A proline sits near the end of a helix, with a leucine on either side, on the surface of a bacterial cytidine deaminase. That enzyme is our target, and our binder is an antibody Fv.

Here is the target: MAGTTPAAGLLAAAKALLPLAAARYSNFPVGAVIEDDSGGVHPGVNVESVSYGLTVCAERSALFGALARGARAFRRLAVVAERLKPVLPCGACRQVLLEYAPDLVIVVEGADGRPEEIALRDLLPRPFTRLQPAP

And here is the starting design: VH: QVQLVQSGAEVKKPGSSVKVSCKASGGSFSSYLMNWVRQAPGQGLEWMGGILPFFDATNYAQKFQGRVTITADKSTSTAYMELSSLRSEDTAVYYCARLPVSPDEEPIKNAVWGQGTTVTVSS VL: QSVLTQPPSASGTPGQRVTISCSGSSSNDDLVGINWYQQLPGTAPKLLIYDNNKRPSGVPDRFSGSKSGTSASLAISGLQSEDEADYYCAAGRKGTYAVVFGGGIKLTVL

Backbone model:
């Protein structure tokens, strides 16, 4: 089908999402793009709440939207923040990403502005993999 | 070195529509927001809307909501702006433009304006 | 909604320093990232300053930008006759792609 989008192209798309971020409280916009195995791409931005436990990161926002559109296998996730290079998924996002996309490659912008690719498994080598039984 | 080349001048009657094209060359198209900005004679710049072609994501200024349609054709690297129900006050120069999105990119490579398209609406 | 207000005109003499202002509404902080554009007669606008105070490559260092609260300024030192143009401030609106332009200021070099 369509050719593979270069890593720089995924990062540029994630940057273009930054104005849409709902980062009202932290003023720390984050954008993300997750690519499925067919080459389809799905956007995400962080969504913040005054109740910080309800905040959704850009990476999970992208994954949740992709799942809602029926995507089930994923190749790469690009993530950017406006004033921080590199930015990596937080522990909670890494855990959720591993549950749905264990072979995912994370694409980030290095300190020099060039794309860097990191296997998700290298970011969380011992994930929690067991679901809690229902009571 | 991205260049934006717009379609030529148009003369239109009130109540009709106009569709202006904007072709990008010399660089990436899909991952960059394309803005449409107009300028009536002797007046300032007015943002109309934009599109991020990668996702077909559009956003329109409230003033033009319902009259403007912005589209993109990724295969030809061309954005379009269509303005309907034209009135005499729509007489303006219409620009496509890529405006800075991030302070960490060299803005000259990504901050580029088309040459403008004059649309004249007269009886 | 927040607007950006600029005086309609300013003037200066060659070699002088001129400061061009841009004011936002004090009751609404939904605008971010002040950019400045120069528009020479009969031409498309050109980016001079982005993100309040950053200058793209190729723009002379006699152009500088600053922002304090809801006010932004473009300073032009060593004024030259070719600086005669219209100058616009612009800002992005949080949560959308919308761009707000100031009304523009016509700079005359006497």
């Amino acid at each position: 089908m369509a050719g593979t989008t270069p890593a720089a192209g995924l990062l540029a798309a994630a940057k273009a999402l930054l104005p849409l971020a709902a980062a009202r409280y932290s003023n720390f916009p984050v954008g993300a793009v997750i690519e499925d195995d067919s080459g389809g791409v799905h956007p995400g931005v962080n969504v913040e709440s005054v109740s910080y436990g309800l905040t959704v990161c850009a990476e999970r926002s992208a994954l949740f939207g992709a799942l809602a559109r029926g995507a089930r296998a994923f190749r790469r996730l690009a993530v950017v923040a406006e004033r921080l290079k590199p930015v990596l998924p937080c522990g909670a996002c890494r855990q959720v990403l591993l549950e749905y996309a264990p072979d995912l490659v994370i694409v980030v912008e290095g300190a020099d502005g060039r794309p860097e690719e990191i296997a998700l498994r290298d970011l969380l080598p011992r994930p929690f993999t067991r679901l809690q039984p229902a009571p | 070195q991205v260049q934006l080349v717009q379609s030529g001048a148009e003369v239109k009657k009130p109540g009709s529509s106009v569709k202006v094209s904007c072709k990008a060359s010399g660089g990436s198209f899909s991952s960059y927001l394309m803005n449409w900005v107009r300028q009536a004679p002797g007046q300032g710049l007015e943002w109309m809307g934009g599109i991020l072609p990668f996702f077909d994501a559009t956003n329109y200024a409230q003033k033009f909501q319902g009259r403007v349609t912005i589209t993109a054709d990724k295969s030809t690297s061309t954005a379009y702006m269509e303005l309907s129900s034209l009135r005499s006050e729509d007489t303006a120069v219409y620009y496509c433009a890529r405006l800075p999105v991030s302070p960490d990119e060299e803005p000259i490579k990504n901050a580029v304006w088309g040459q403008g398209t004059t649309v004249t609406v007269s009886s | 909604q927040s607007v950006l207000t600029q005086p309609p005109s300013a003037s200066g003499t060659p070699g002088q320093r001129v400061t061009i202002s841009c004011s936002g509404s004090s009751s609404n902080d939904d605008l971010v990232g002040i950019n400045w554009y120069q528009q020479l007669p009969g031409t498309a606008p050109k980016l001079l300053i982005y993100d309040n105070n950053k200058r793209p490559s190729g723009v002379p260092d006699r152009f500088s930008g600053s922002k304090s609260g809801t006010s932004a300024s473009l300073a032009i030192s060593g004024l030259q006759s070719e600086d005669e143009a219209d100058y616009y401030c612009a800002a992005g609106r949080k949560g959308t792609y919308a761009v707000v332009f100031g009304g523009g200021i016509k700079l005359t070099v006497l």

Every structure and outcome we discuss comes from a computer prediction, with no laboratory measurement behind it. Numbering runs sequentially along each chain, without an antibody scheme.

Our proline is target Pro19. At the start, the light-chain CDR3 lies against it, the heavy-chain CDR1 and CDR2 cover the helix and neighbouring strands, and the heavy-chain CDR3 reaches target Lys15, Glu82 and Lys85. Each trial modifies the best design so far, which we call the reference, and is compared with it.

We begin with light-chain Tyr97Glu. The tyrosine rests on target Pro19 and Leu20 and hydrogen-bonds to the backbone of Ala16. The change is predicted to weaken binding greatly, so the tyrosine stays. No reliable pose emerges, but a charged carboxylate is probably a poor substitute for a ring on this nonpolar surface.

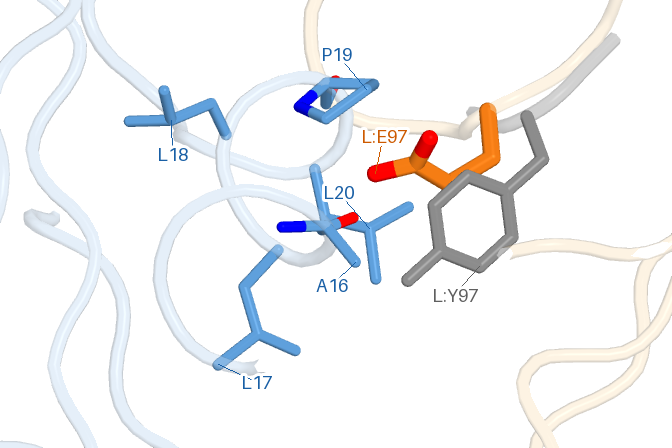
Light-chain Tyr97Glu is overlaid on the earlier pose beside target Ala16 through Leu20, with the old side chain gray, the new one orange and target residues blue. Each close-up shows one of several predicted models, with close polar atoms joined by dashes; the discussion ignores those that don't recur across predictions.

Nearby is light-chain Gly95Ala, at a glycine whose backbone hydrogen-bonds to that of target Pro19. Predicted binding is far weaker, and we keep glycine. Again the antibody cannot be placed with confidence. The loop may need a conformation that favors glycine, or may lack room for a methyl group.

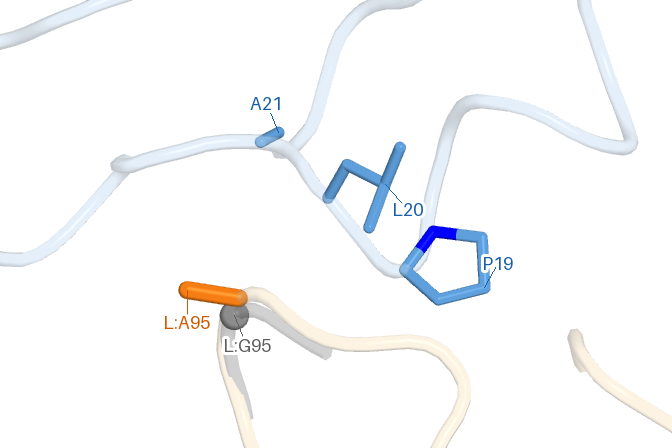
Light-chain Gly95Ala is shown with target Pro19, Leu20 and Ala21.

The third trial combines heavy-chain Ser102Val/light-chain Gly92Arg. Neither original residue has a steady contact with the target. Together they are predicted to strengthen binding greatly, and both enter the reference. The valine meets target Leu18, the arginine lies against Pro19 and hydrogen-bonds to its backbone, and heavy-chain Asp104 gains packing with target Lys15. Better coverage of the helix end plausibly helps, though we cannot divide the credit.

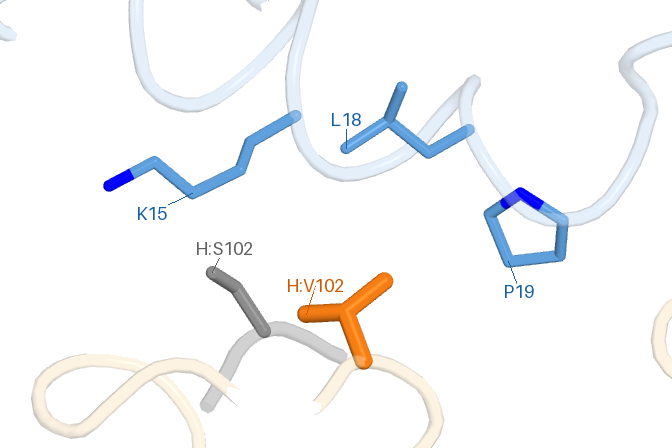
Heavy-chain Ser102Val is shown with target Lys15, Leu18 and Pro19.

Now consider heavy-chain Ser31Thr. The serine touches target Ala12 and Ala13 and hydrogen-bonds to the backbone of Gly9. This change is predicted to strengthen binding, so we carry it forward. Threonine still touches the alanines but loses the hydrogen bond. Heavy-chain Phe55, Val102 and Asp104 also lose their packing against target His42, Leu18 and Lys15, respectively. The contacts do not explain the gain.

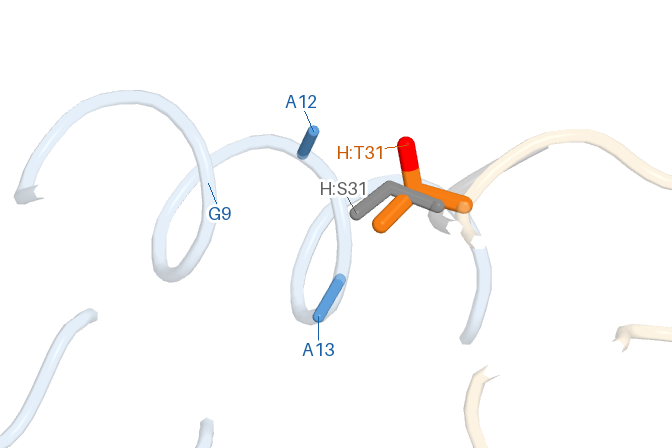
Heavy-chain Ser31Thr appears beside target Gly9, Ala12 and Ala13.

Light-chain Lys94His replaces a lysine that only grazes target Arg24 and Asn27. Predicted binding is essentially unchanged, and the reference stands. Histidine settles against target Arg24, and heavy-chain Val102 regains target Leu18, but these contacts apparently add little.

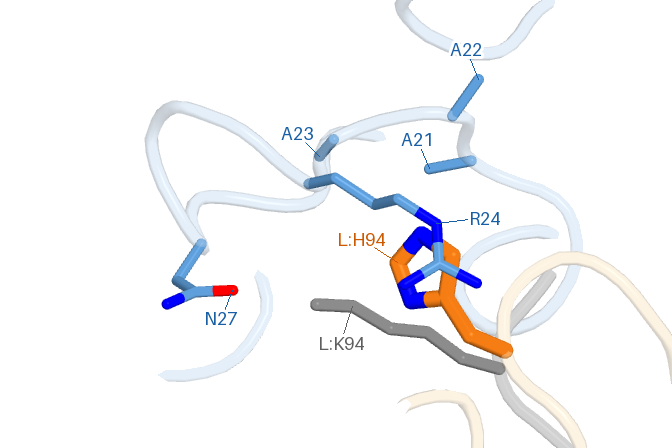
Light-chain Lys94His appears with the target loop around Arg24 and Asn27.

What about heavy-chain Phe55Arg? The phenylalanine sits between helix and strand, against target Ala13, Leu17, Val41 and Pro43. Arginine is predicted to weaken binding severely, and we leave it behind. The antibody adopts a different pose, in which the arginine touches target Val30 and Val87, forms a salt bridge with Glu59 and hydrogen-bonds to the Leu88 backbone. The original hydrophobic pocket probably cannot accommodate a charge.

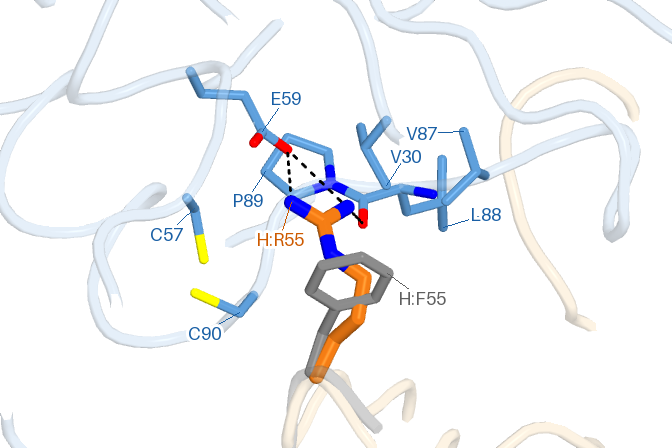
Heavy-chain Phe55Arg is shown near target Val30, Glu59, Val87 and Leu88, with the old binder overlaid on the new pose.

Next comes heavy-chain Pro103Tyr/light-chain Tyr97Leu. The proline touches target Glu82, while the light-chain tyrosine covers target Pro19 and Leu20 and bonds to the Ala16 backbone. The pair is predicted to weaken binding, so neither is kept. The new heavy-chain tyrosine lies on target Lys15 and Leu18, and heavy-chain Val102 picks up target Glu82. The leucine retains only target Leu20. Losing the light-chain ring and its hydroxyl may be the cost, consistent with the first trial, but either change could be responsible.

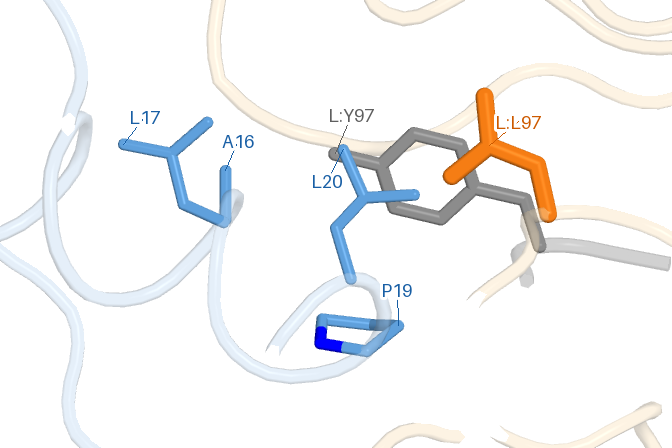
Light-chain Tyr97Leu is drawn with target Ala16, Leu17, Pro19 and Leu20.

With light-chain Thr96Ser, we trim a residue that just brushes target Pro19 and Leu20. Binding is predicted to stay about the same, and threonine remains. The serine makes a backbone-to-backbone hydrogen bond with target Pro19, without evident benefit. The threonine's methyl group seems dispensable.

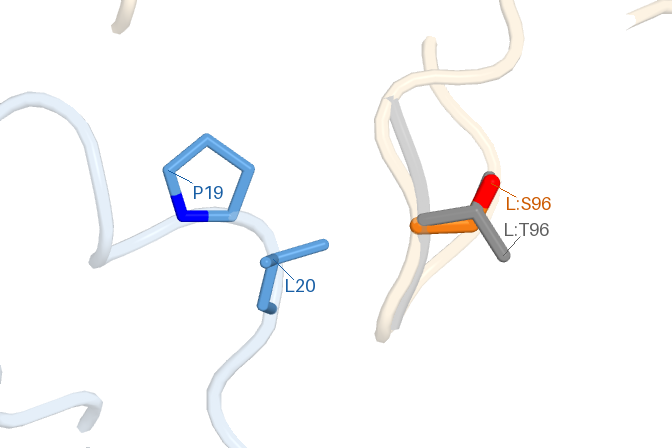
Light-chain Thr96Ser is drawn with target Pro19 and Leu20.

Heavy-chain Ala57Met lengthens a side chain that has no consistent contact with the target. Here predicted binding strengthens, and methionine joins the reference. It reaches target Leu17 and Pro43, while heavy-chain Phe55 recovers target His42. The likely reason is that a longer nonpolar side chain covers the rim of the hydrophobic pocket, beyond alanine's reach.

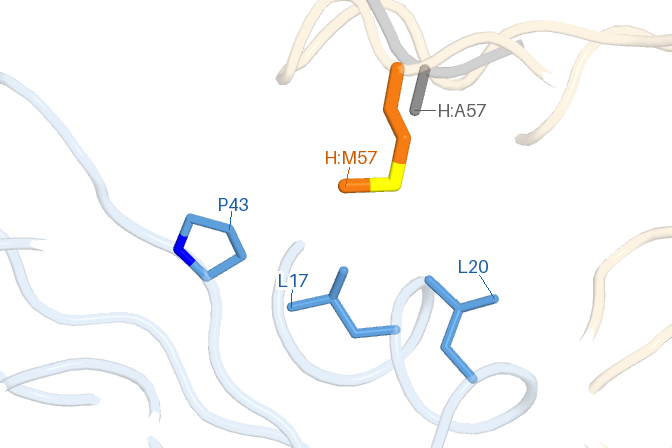
Heavy-chain Ala57Met appears beside target Leu17, Leu20 and Pro43.

We turn to heavy-chain Phe55Leu. In the current reference, the ring contacts target Ala13, Leu17, Val33, Val41, His42 and Pro43. Leucine is predicted to weaken binding sharply and is set aside. It holds only target Pro43. Heavy-chain Met57 also loses target Leu17, although heavy-chain Val102 regains target Leu18. Hydrophobicity alone seems insufficient here, probably because filling the pocket takes a broad, flat ring.

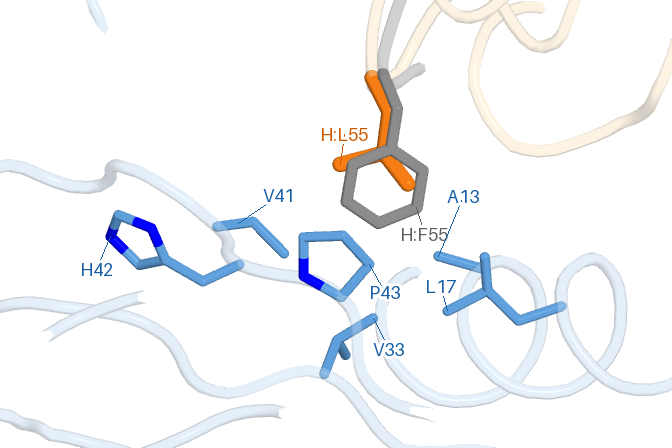
Heavy-chain Phe55Leu is shown among target Ala13, Leu17, Val33, Val41, His42 and Pro43.

Now take light-chain Arg92Lys/Thr96Val. The arginine lies against target Pro19 and bonds to its backbone, and the threonine skims target Pro19 and Leu20. The prediction is much weaker binding, so the reference holds. Lysine touches the proline without the hydrogen bond, and valine has no steady contact. Light-chain Gly95 and Tyr97 lose their bonds to the target backbone too. Heavy-chain Leu33, Leu52 and Met57 gain target Pro19, Leu17 and Leu20, respectively, but this packing apparently cannot replace the hydrogen bonds. We cannot tell which change does the damage.

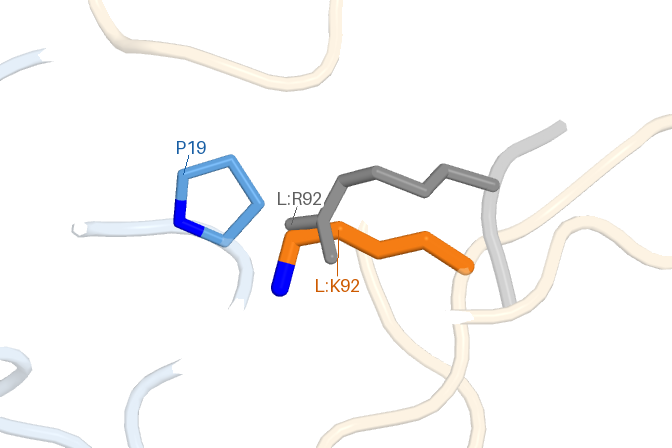
Light-chain Arg92Lys is shown beside target Pro19.

Heavy-chain Phe55Tyr adds a hydroxyl to the ring lodged between the target's helix and strands. It is predicted to weaken binding, and phenylalanine stays. Tyrosine keeps target Ala13, Leu17 and Pro43 and hydrogen-bonds to the Ala13 backbone, but gives up Val33, Val41 and His42. Heavy-chain Met57 shifts from target Leu17 to Leu20. Satisfying the hydroxyl may draw the ring away from the strands, costing more than the bond returns.

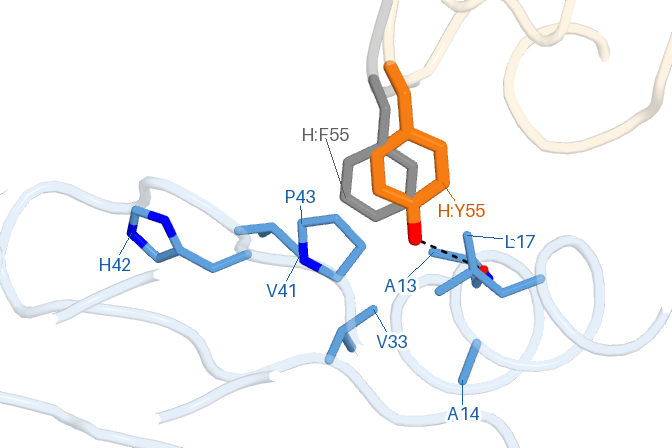
Heavy-chain Phe55Tyr appears among target residues including Ala13, Leu17, Val41 and Pro43.

Light-chain Thr96Pro returns us to the threonine in faint contact with target Pro19 and Leu20. Predicted binding weakens greatly, and the change is dropped. Proline makes no steady contact, and light-chain Arg92, Gly95 and Tyr97 all lose their hydrogen bonds to the target backbone. The arginine instead pairs with target Glu82, while heavy-chain Leu33 and Val102 meet target Pro19. Proline, rigid and lacking an amide hydrogen, probably distorts the loop. Since serine is tolerated and the valine-containing variant loses the same bonds, a hydroxyl here may also support the loop's shape.

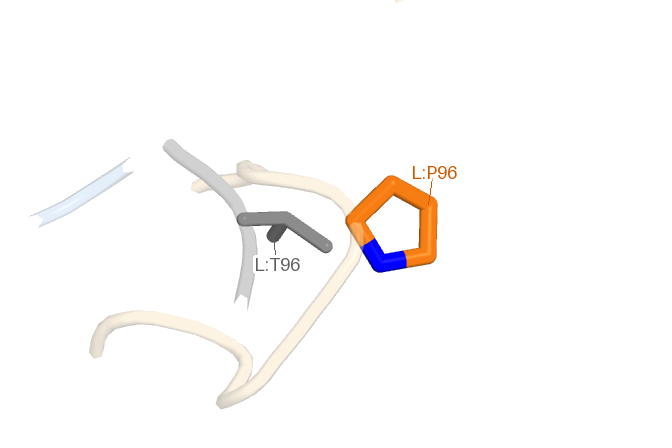
Light-chain Thr96Pro is shown with the old binder overlaid on the new pose and no target residue close enough to draw.

In heavy-chain Met57Phe, we replace the methionine resting on target Leu17 and Pro43. Predicted binding hardly moves, so we retain methionine. The ring keeps those contacts and adds target Leu20, while heavy-chain Val102 gains target Leu18 and Pro19. This rim seems to accept either large nonpolar shape.

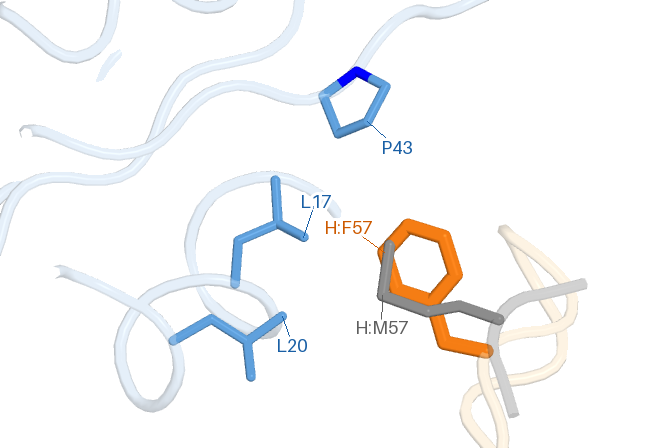
Heavy-chain Met57Phe is drawn with target Leu17, Leu20 and Pro43.

Then consider heavy-chain Phe54Ser/Pro103Ser. The phenylalanine contacts target Ala13 and Val41, and the proline contacts target Glu82. These changes are predicted to weaken binding, and neither is adopted. Heavy-chain Ser54 has no steady partner, and Ser103 only grazes target Glu82. Small polar side chains probably leave useful surface uncovered, though the two effects are not separated.

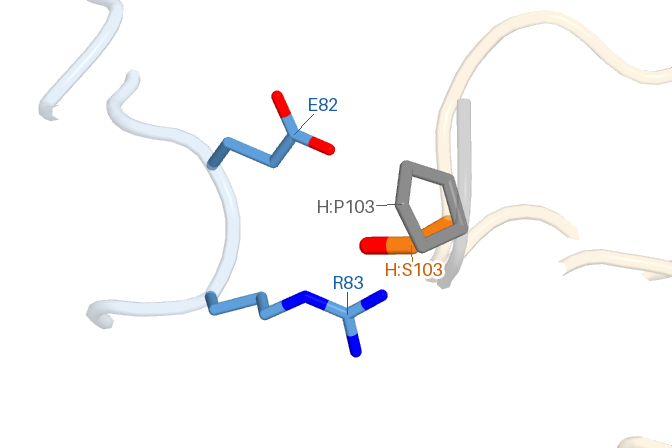
Heavy-chain Pro103Ser appears beside target Glu82 and Arg83.

The best design overall is therefore the reference from the ninth trial, carrying heavy-chain Ser31Thr/Ala57Met/Ser102Val and light-chain Gly92Arg. Its interface is modelled with confidence, and it is predicted to bind far more strongly than the start.

Here is its sequence: VH: QVQLVQSGAEVKKPGSSVKVSCKASGGSFSTYLMNWVRQAPGQGLEWMGGILPFFDMTNYAQKFQGRVTITADKSTSTAYMELSSLRSEDTAVYYCARLPVVPDEEPIKNAVWGQGTTVTVSS VL: QSVLTQPPSASGTPGQRVTISCSGSSSNDDLVGINWYQQLPGTAPKLLIYDNNKRPSGVPDRFSGSKSGTSASLAISGLQSEDEADYYCAARRKGTYAVVFGGGIKLTVL

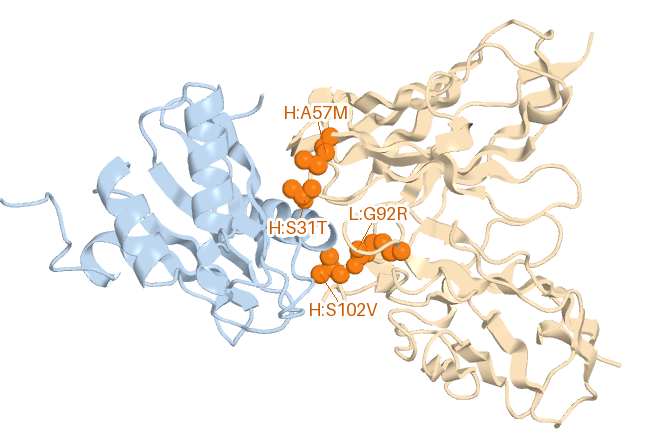
The whole final complex shows the target in pale blue and the binder in pale orange, with side chains that differ from the start as orange spheres.

So what does this target want? At the hydrophobic patch around target Leu17, Val41 and Pro43, the predictions favor phenylalanine at heavy-chain 55, flanked by a large nonpolar residue, methionine or phenylalanine, at 57. They prefer threonine to serine at heavy-chain 31. Heavy-chain Phe54, Val102 and Pro103 are reasonable to retain, though that evidence comes only from paired changes. The final model also has heavy-chain Val101 on target Pro19 and heavy-chain Glu105 paired with target Lys15, both untested.

At the helix end, the predictions favor a light-chain loop that hydrogen-bonds to the backbone of target Ala16 and Pro19. That means light-chain arginine at 92, again judged only in pairs, glycine at 95, threonine or serine at 96, and tyrosine at 97. They argue against a charge, a smaller side chain or an added hydroxyl at heavy-chain 55, against a carboxylate at light-chain 97, and against changes likely to reshape that loop, even at a residue that scarcely meets the target.